# Shaping a nanobody interface with a DUF1273 protein

The target is a DUF1273 domain-containing protein from a Clostridiales bacterium, possibly one domain of it: MEPRLVCCFTGHRSIPYKNLRKLDALLTETICALAAGGVRVFRTGGAVGFDTLAALKVLELRDKLGIELELILPCRDQTRGWSSRDKKYYDYILSACDRYHYISDTYTRDCMLERDRKLVEGCVRCVAYCKKSTGGTAYTMYYALRKGVEVINLAESV

The starting binder is a nanobody (VHH): QVQLQESGGGLVQAGGSLRLSCAASGRTSDIDETAWFRQTPGKEREFVAAIFWGDDFTLYADSVKGRLTISRGNAKNTVSLQMNVLKPDDTAVYYCAAYDEDGYRDRFYWGQGTQVTVSS

In silico complex, binder last:
């Protein structure tokens, strides 16, 4: 029984329209390369933007590559106040994923950062879309670096 | 719903020190990060340092590493920026910012700024 290799995703909630085709292609290439290298489990945090794009790509490639989508979610009411479109993507991803876990039943300040730490723990890779030195994406990416998790920041290539 | 007030700015000689403070009031339970930015006329705001409330994780711009230290202040809901070995290039308006990560939209709240002037 060998432990399965895990990769997490972290990224901004807004992606400029001009970058979408390039980022989508980079995600596909990156997921394929990681799967070829033995990664079987891919984690997302349930946020809009990059998390949603990455989750949908994992689901698209799941049967071809034999990979799985795992969600590490901050709280049950994560989508409170979201648009109908974003809620539809979230609901689809949640219904289609292989596993999901909630940090908390309700929103708390601590649940967001605890979700970010849990997202990284046990991973061999972190695929990021990070352009800033502030915010939860920066926190997660630099947390991964300090824990010795190799980071691939796609924002550098788009 | 969140108000930030900076203090501690002023005039100091090169090589000197200042301690800036940022006090948050209002709906502070939603804030998970406090940061300092600075701005000189005609330039964009520049990131200086950040601290995350959950575990005191800190980040620094390369330009200030080793000279500036962000930490929790002594008073409730305060953050300090200790500024040592100040240089004329550190002259700027320093802004405190608070970040509310609710999982959907980034929300920054900004203070009004405090002037730091370093004379040679």

Residues are numbered sequentially along each chain, without an antibody numbering scheme. The structures and binding effects described here are plausible, but they are computed predictions, not measurements.

The site spans helices and loops. The binder's CDR2 lies against the target's helical Leu113, Arg117, Tyr139, Tyr142, Tyr143 and Arg146, while CDR3 reaches Arg13, Tyr107 and the region around Trp82. CDR1 and the framework meet the target's Ser133–Gly135 loop, and CDR1 also touches Arg109.

## The CDR2 aromatics

Phe52Ile, in the binder's CDR2, is predicted to render it far less sticky toward the target. Phe52 rests against the target's Leu113, Gly135 and Tyr139, whereas the mutant has no reliable pose. Isoleucine is also hydrophobic, so the flat shape of the ring probably matters.

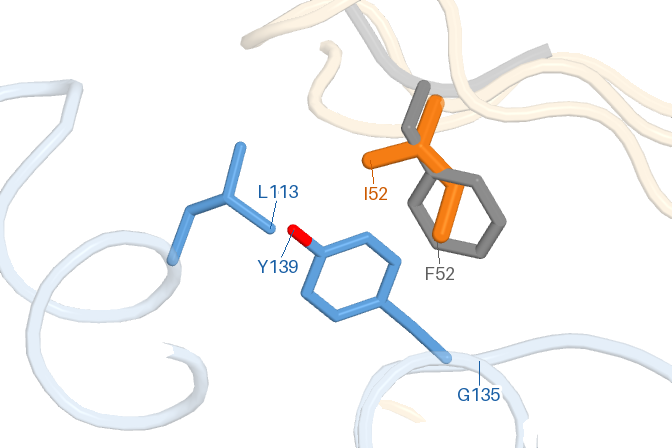
Phe52Ile beside the target's Leu113, Gly135 and Tyr139, with the old side chain gray, the new one orange and target residues blue. Dashes in these pictures mark polar contacts in a single prediction; the text goes by what most predictions agree on, which may be fewer bonds.

Seemingly, the Phe57Tyr mutant's predicted affinity is lower than that of the best design so far, still the starting nanobody. Phe57 in CDR2 nestles among the target's Tyr139, Tyr142, Tyr143 and Arg146. The mutant's placement is uncertain, but an added hydroxyl may be hard to accommodate there.

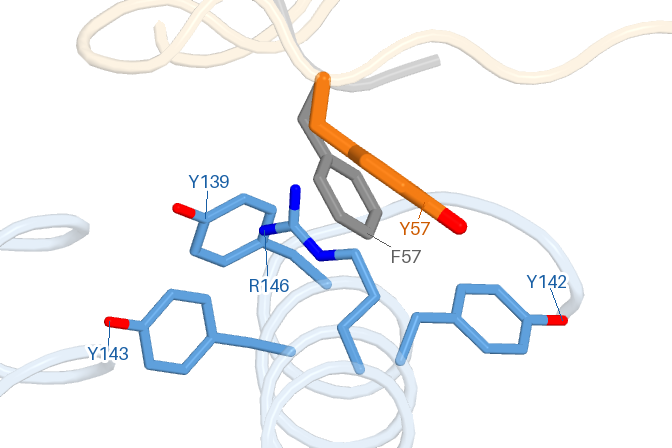
Phe57Tyr with the target's Tyr139, Tyr142, Tyr143 and Arg146.

What happens to predicted binding with Phe57Asn is that it falls sharply. No convincing complex emerges, and a small polar amide presumably cannot cover three target tyrosines as the phenyl ring does.

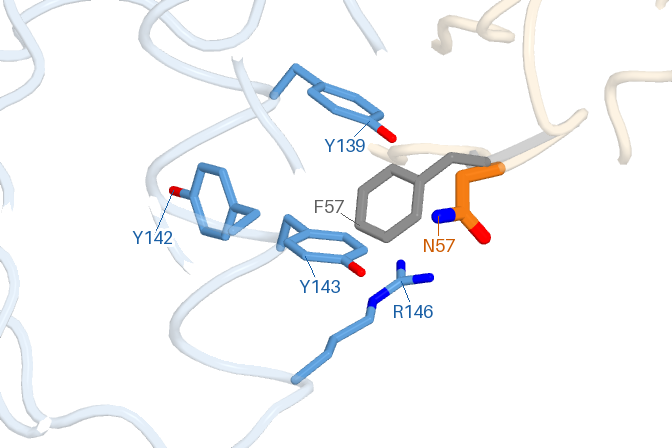
Phe57Asn, overlaid on the earlier pose, with the target's Tyr139, Tyr142, Tyr143 and Arg146.

## Polar contacts in CDR3 and CDR2

Tyr104Phe in CDR3 makes the binder less sticky in the prediction. Tyr104 lies against the target's Val48, Trp82 and Asp86, and hydrogen-bonds to Asp86 and the Ser83 backbone. The mutant's pose is unresolved, but the replacement removes only the hydroxyl, suggesting that those bonds help seat the ring.

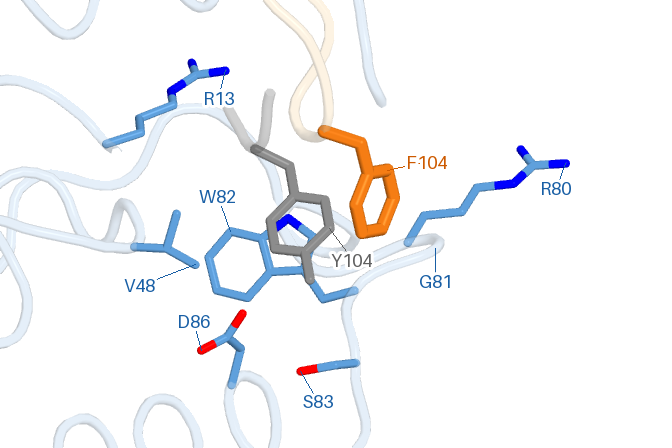
Tyr104Phe near the target's Val48, Trp82, Ser83 and Asp86.

The Asp55Asn mutant's computed affinity is far below that of the best design so far. Asp55 in CDR2 forms a salt bridge with the target's Arg117 and both touches and hydrogen-bonds to Tyr139. Asparagine, similar in size but neutral, yields no dependable pose, so the charge is likely part of what this spot needs.

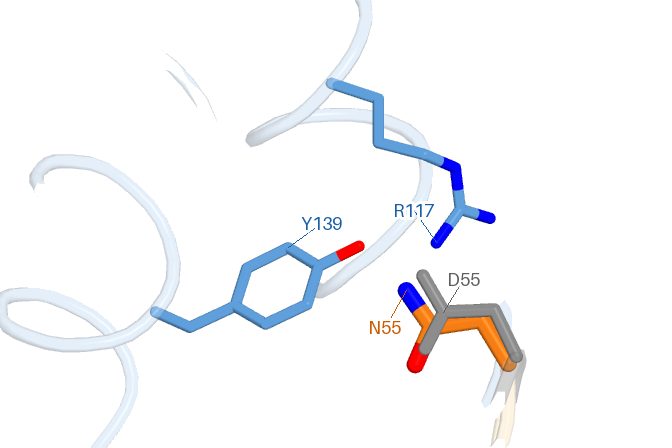
Asp55Asn, overlaid on the earlier pose, with the target's Arg117 and Tyr139.

With Asp106Glu in CDR3, predicted binding goes up. Asp106 pairs with the target's Arg13, whereas the longer glutamate pairs with Lys132. Extra reach may suit this position, though trading one salt bridge for another does not clearly explain the gain. This mutant becomes the best design so far.

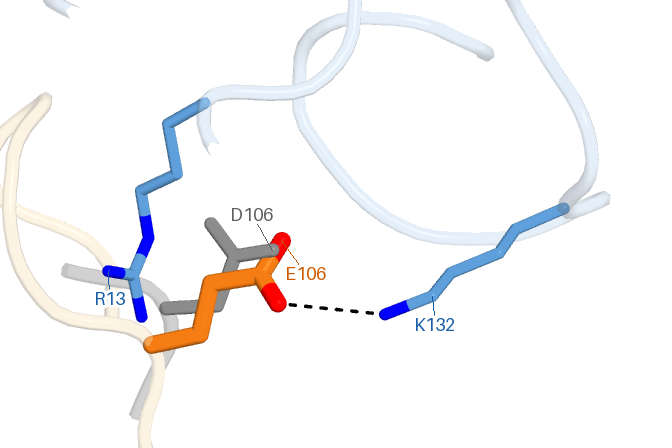
Asp106Glu with the target's Arg13 and Lys132.

## Around the target's Gly135 and Arg13

Phe52Tyr is expected to leave the binder less sticky. The ring still meets the target's Leu113 and Tyr139, but a backbone hydrogen bond replaces the packing against Gly135. The binder's Phe57 also loses Tyr143, and its Glu106 loses Lys132. The hydroxyl may nudge the interface out of its close fit.

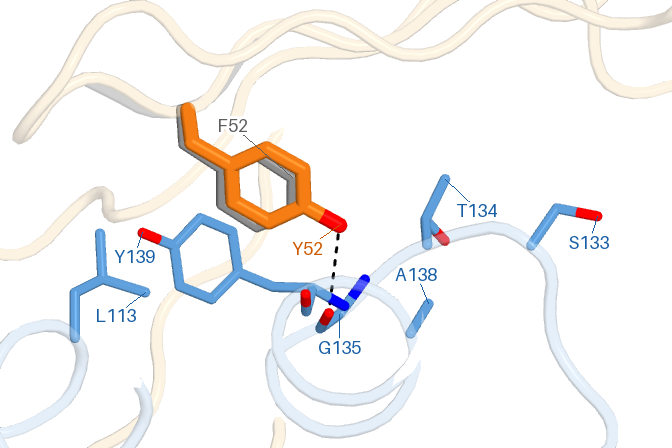
Phe52Tyr near the target's Leu113, Gly135 and Tyr139.

For Glu33Asn in CDR1, modelled affinity is about the same as that of the best design so far. Glu33 leans on the target's Thr134 and hydrogen-bonds to the Gly135 backbone, while asparagine bonds to Thr134 instead. The binder's Glu106 again loses Lys132, suggesting that this bridge is dispensable. The replacement is not kept.

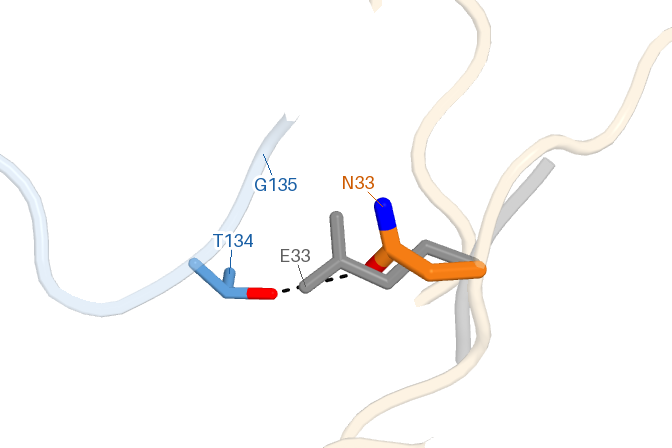
Glu33Asn with the target's Thr134 and Gly135.

Predicted binding essentially stays put with Gly103Tyr in CDR3. Glycine only grazes the target here, whereas tyrosine contacts the target's Pro74, Cys75, Gln78, Tyr107 and Met112. The binder's backbone at 102 and 103 also hydrogen-bonds to Arg13. These added contacts leave the neutral outcome unexplained, and Gly103 stays.

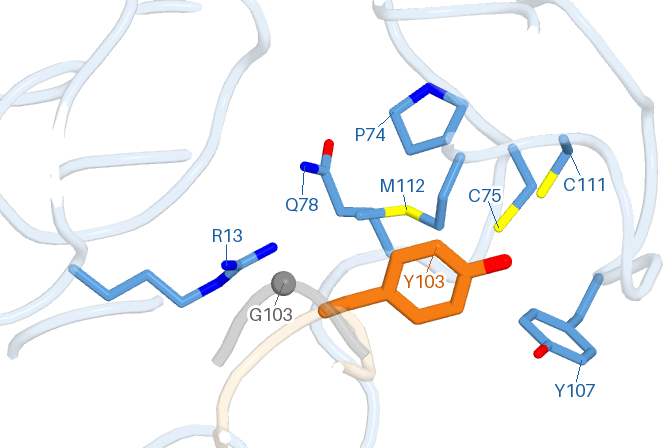
Gly103Tyr among the target's Arg13, Pro74, Cys75, Gln78, Tyr107 and Met112.

## Along the target's helices

Together, Leu59Gly in CDR2 and Arg105Lys in CDR3 render the binder much less sticky in the model. Leu59 sits against the target's Tyr142, Arg105 has no consistent target contact, and the mutant cannot be placed reliably. Losing the leucine's packing is a plausible cause, but neither replacement is tested alone.

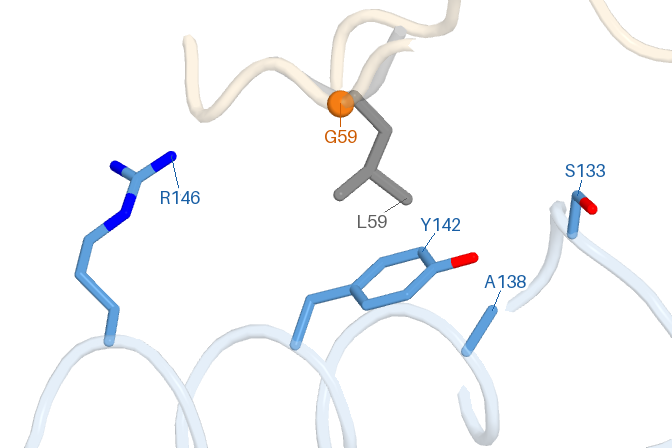
Leu59Gly near the target's Ala138, Tyr142 and Arg146.

The Phe57Arg mutant's predicted affinity is far lower than that of the best design so far. With no trustworthy pose, we can only infer that a flexible, charged side chain is a poor substitute for a ring among the target's tyrosines, especially beside the positive Arg146.

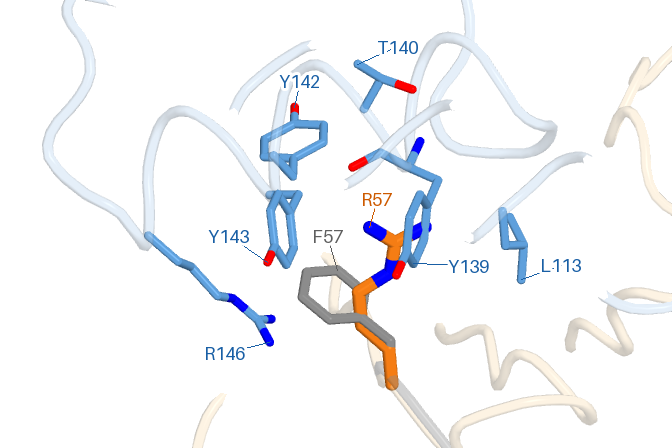
Phe57Arg, overlaid on the earlier pose, with the target's Tyr139, Tyr142, Tyr143 and Arg146.

What Phe52Asp does to computed binding is send it steeply down. The mutant finds no settled position. Aspartate would remove the ring from the target's Leu113 and Tyr139 and put a charge on a largely nonpolar surface, which is probably costly.

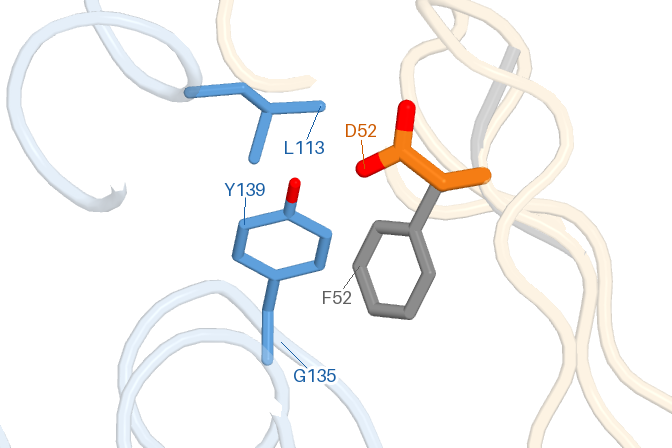
Phe52Asp, overlaid on the earlier pose, with the target's Leu113, Gly135 and Tyr139.

Asp55Glu is predicted to make the binder far less sticky. The charge survives, yet the pose is uncertain. Taken with Asp55Asn, this suggests that engaging the target's Arg117 and Tyr139 requires both a negative charge and aspartate's short reach.

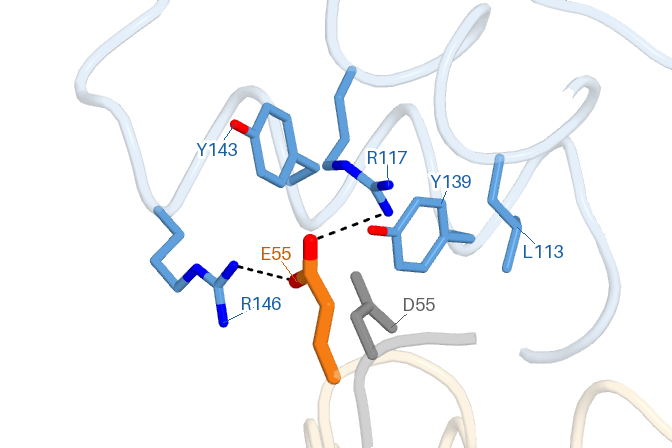
Asp55Glu near the target's Arg117 and Tyr139.

Compared with the best design so far, the Gly54Leu mutant has a much higher predicted affinity. Gly54 in CDR2 merely brushes the target's Asp110 and Leu113. Leucine presses against both, plus Glu114 and Arg117, and the binder's Asp32 gains contact with Leu113. The new side chain likely fills vacant space along the helix, covering Leu113 and the carbon portions of its charged neighbors. This mutant is now the best design so far.

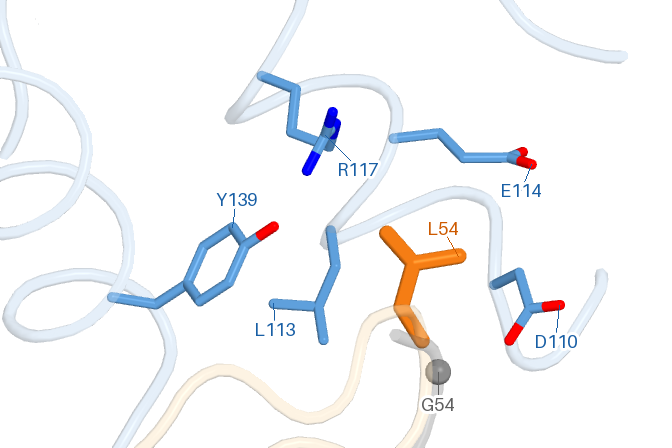
Gly54Leu with the target's Asp110, Leu113, Glu114 and Arg117.

With Phe52Asp and Phe57Asn combined, modelled binding drops a long way. Both rings that flank the target's Tyr139 are gone, and no credible pose remains. Each replacement is predicted to be damaging alone, and Leu54 evidently cannot make up for the pair.

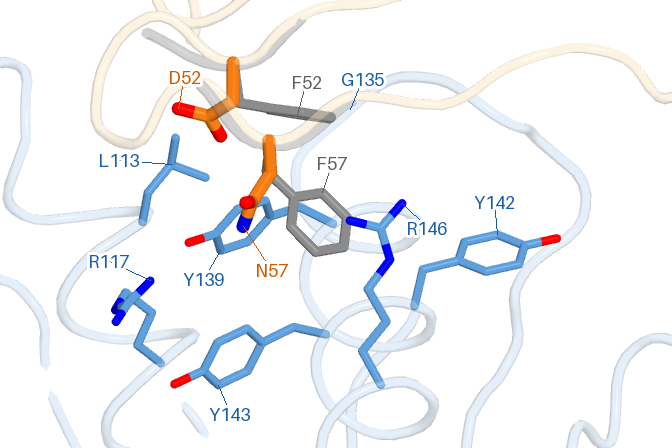
Phe52Asp and Phe57Asn, overlaid on the earlier pose, near the target's Leu113, Tyr139, Tyr142 and Tyr143.

## Beside the target's Tyr107

Asp30Glu in CDR1 and Glu101Asp in CDR3 together render the binder far stickier in the prediction. Asp30 hardly reaches the target's Tyr107 and Arg109, whereas Glu30 lies against Tyr107 and hydrogen-bonds to it. Asp101 retains the salt bridge to the target's Arg13 and its backbone bond to Tyr107, and adds contact with Met112.

Elsewhere, the binder's Tyr99 shifts from Gly135 to Thr134, gaining a hydrogen bond, its Tyr104 gains Gly81, and its Glu106 releases Lys132. Better-matched side-chain lengths may let the loops settle, but the credit cannot be divided between the replacements. Both are kept.

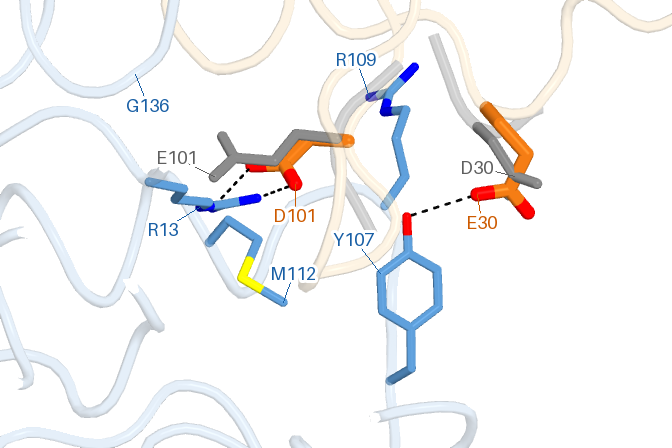
Asp30Glu and Glu101Asp with the target's Arg13, Tyr107, Arg109 and Met112.

## The whole interface

The best design overall carries Asp30Glu, Gly54Leu, Glu101Asp and Asp106Glu. It has a confidently modelled interface and is predicted to bind far better than the starting nanobody.

Its sequence is: QVQLQESGGGLVQAGGSLRLSCAASGRTSEIDETAWFRQTPGKEREFVAAIFWLDDFTLYADSVKGRLTISRGNAKNTVSLQMNVLKPDDTAVYYCAAYDDDGYRERFYWGQGTQVTVSS

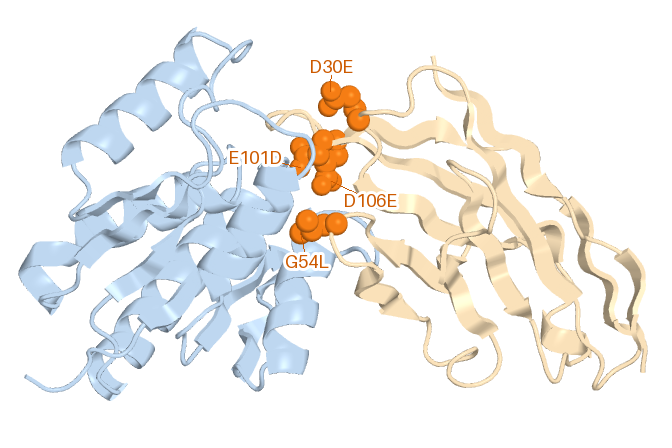
The final complex, with the target pale blue, the binder pale orange and the side chains that differ from the start as orange spheres.

The predictions favor a closely fitted CDR2 against the target's helices: phenylalanines at binder positions 52 and 57 around Tyr139, leucine at 54 over Leu113, and aspartate at 55 facing Arg117. Leucine at 59 against Tyr142 also seems worth retaining, though the evidence comes from a double mutant.

In CDR3, they favor tyrosine at 104, bonding to the target's Ser83 and Asp86, and glutamate at 106, which finally bonds to the Gly136 backbone. Aspartate at 101 near Arg13 and CDR1 glutamate at 30 against Tyr107 are favored as a pair. Positions 33 and 103 each tolerate the alternative tried, without predicted gain.

The changes to avoid, by these predictions, are removing the rings at 52 or 57, adding hydroxyls to them, removing the hydroxyl at 104, and neutralizing or lengthening Asp55.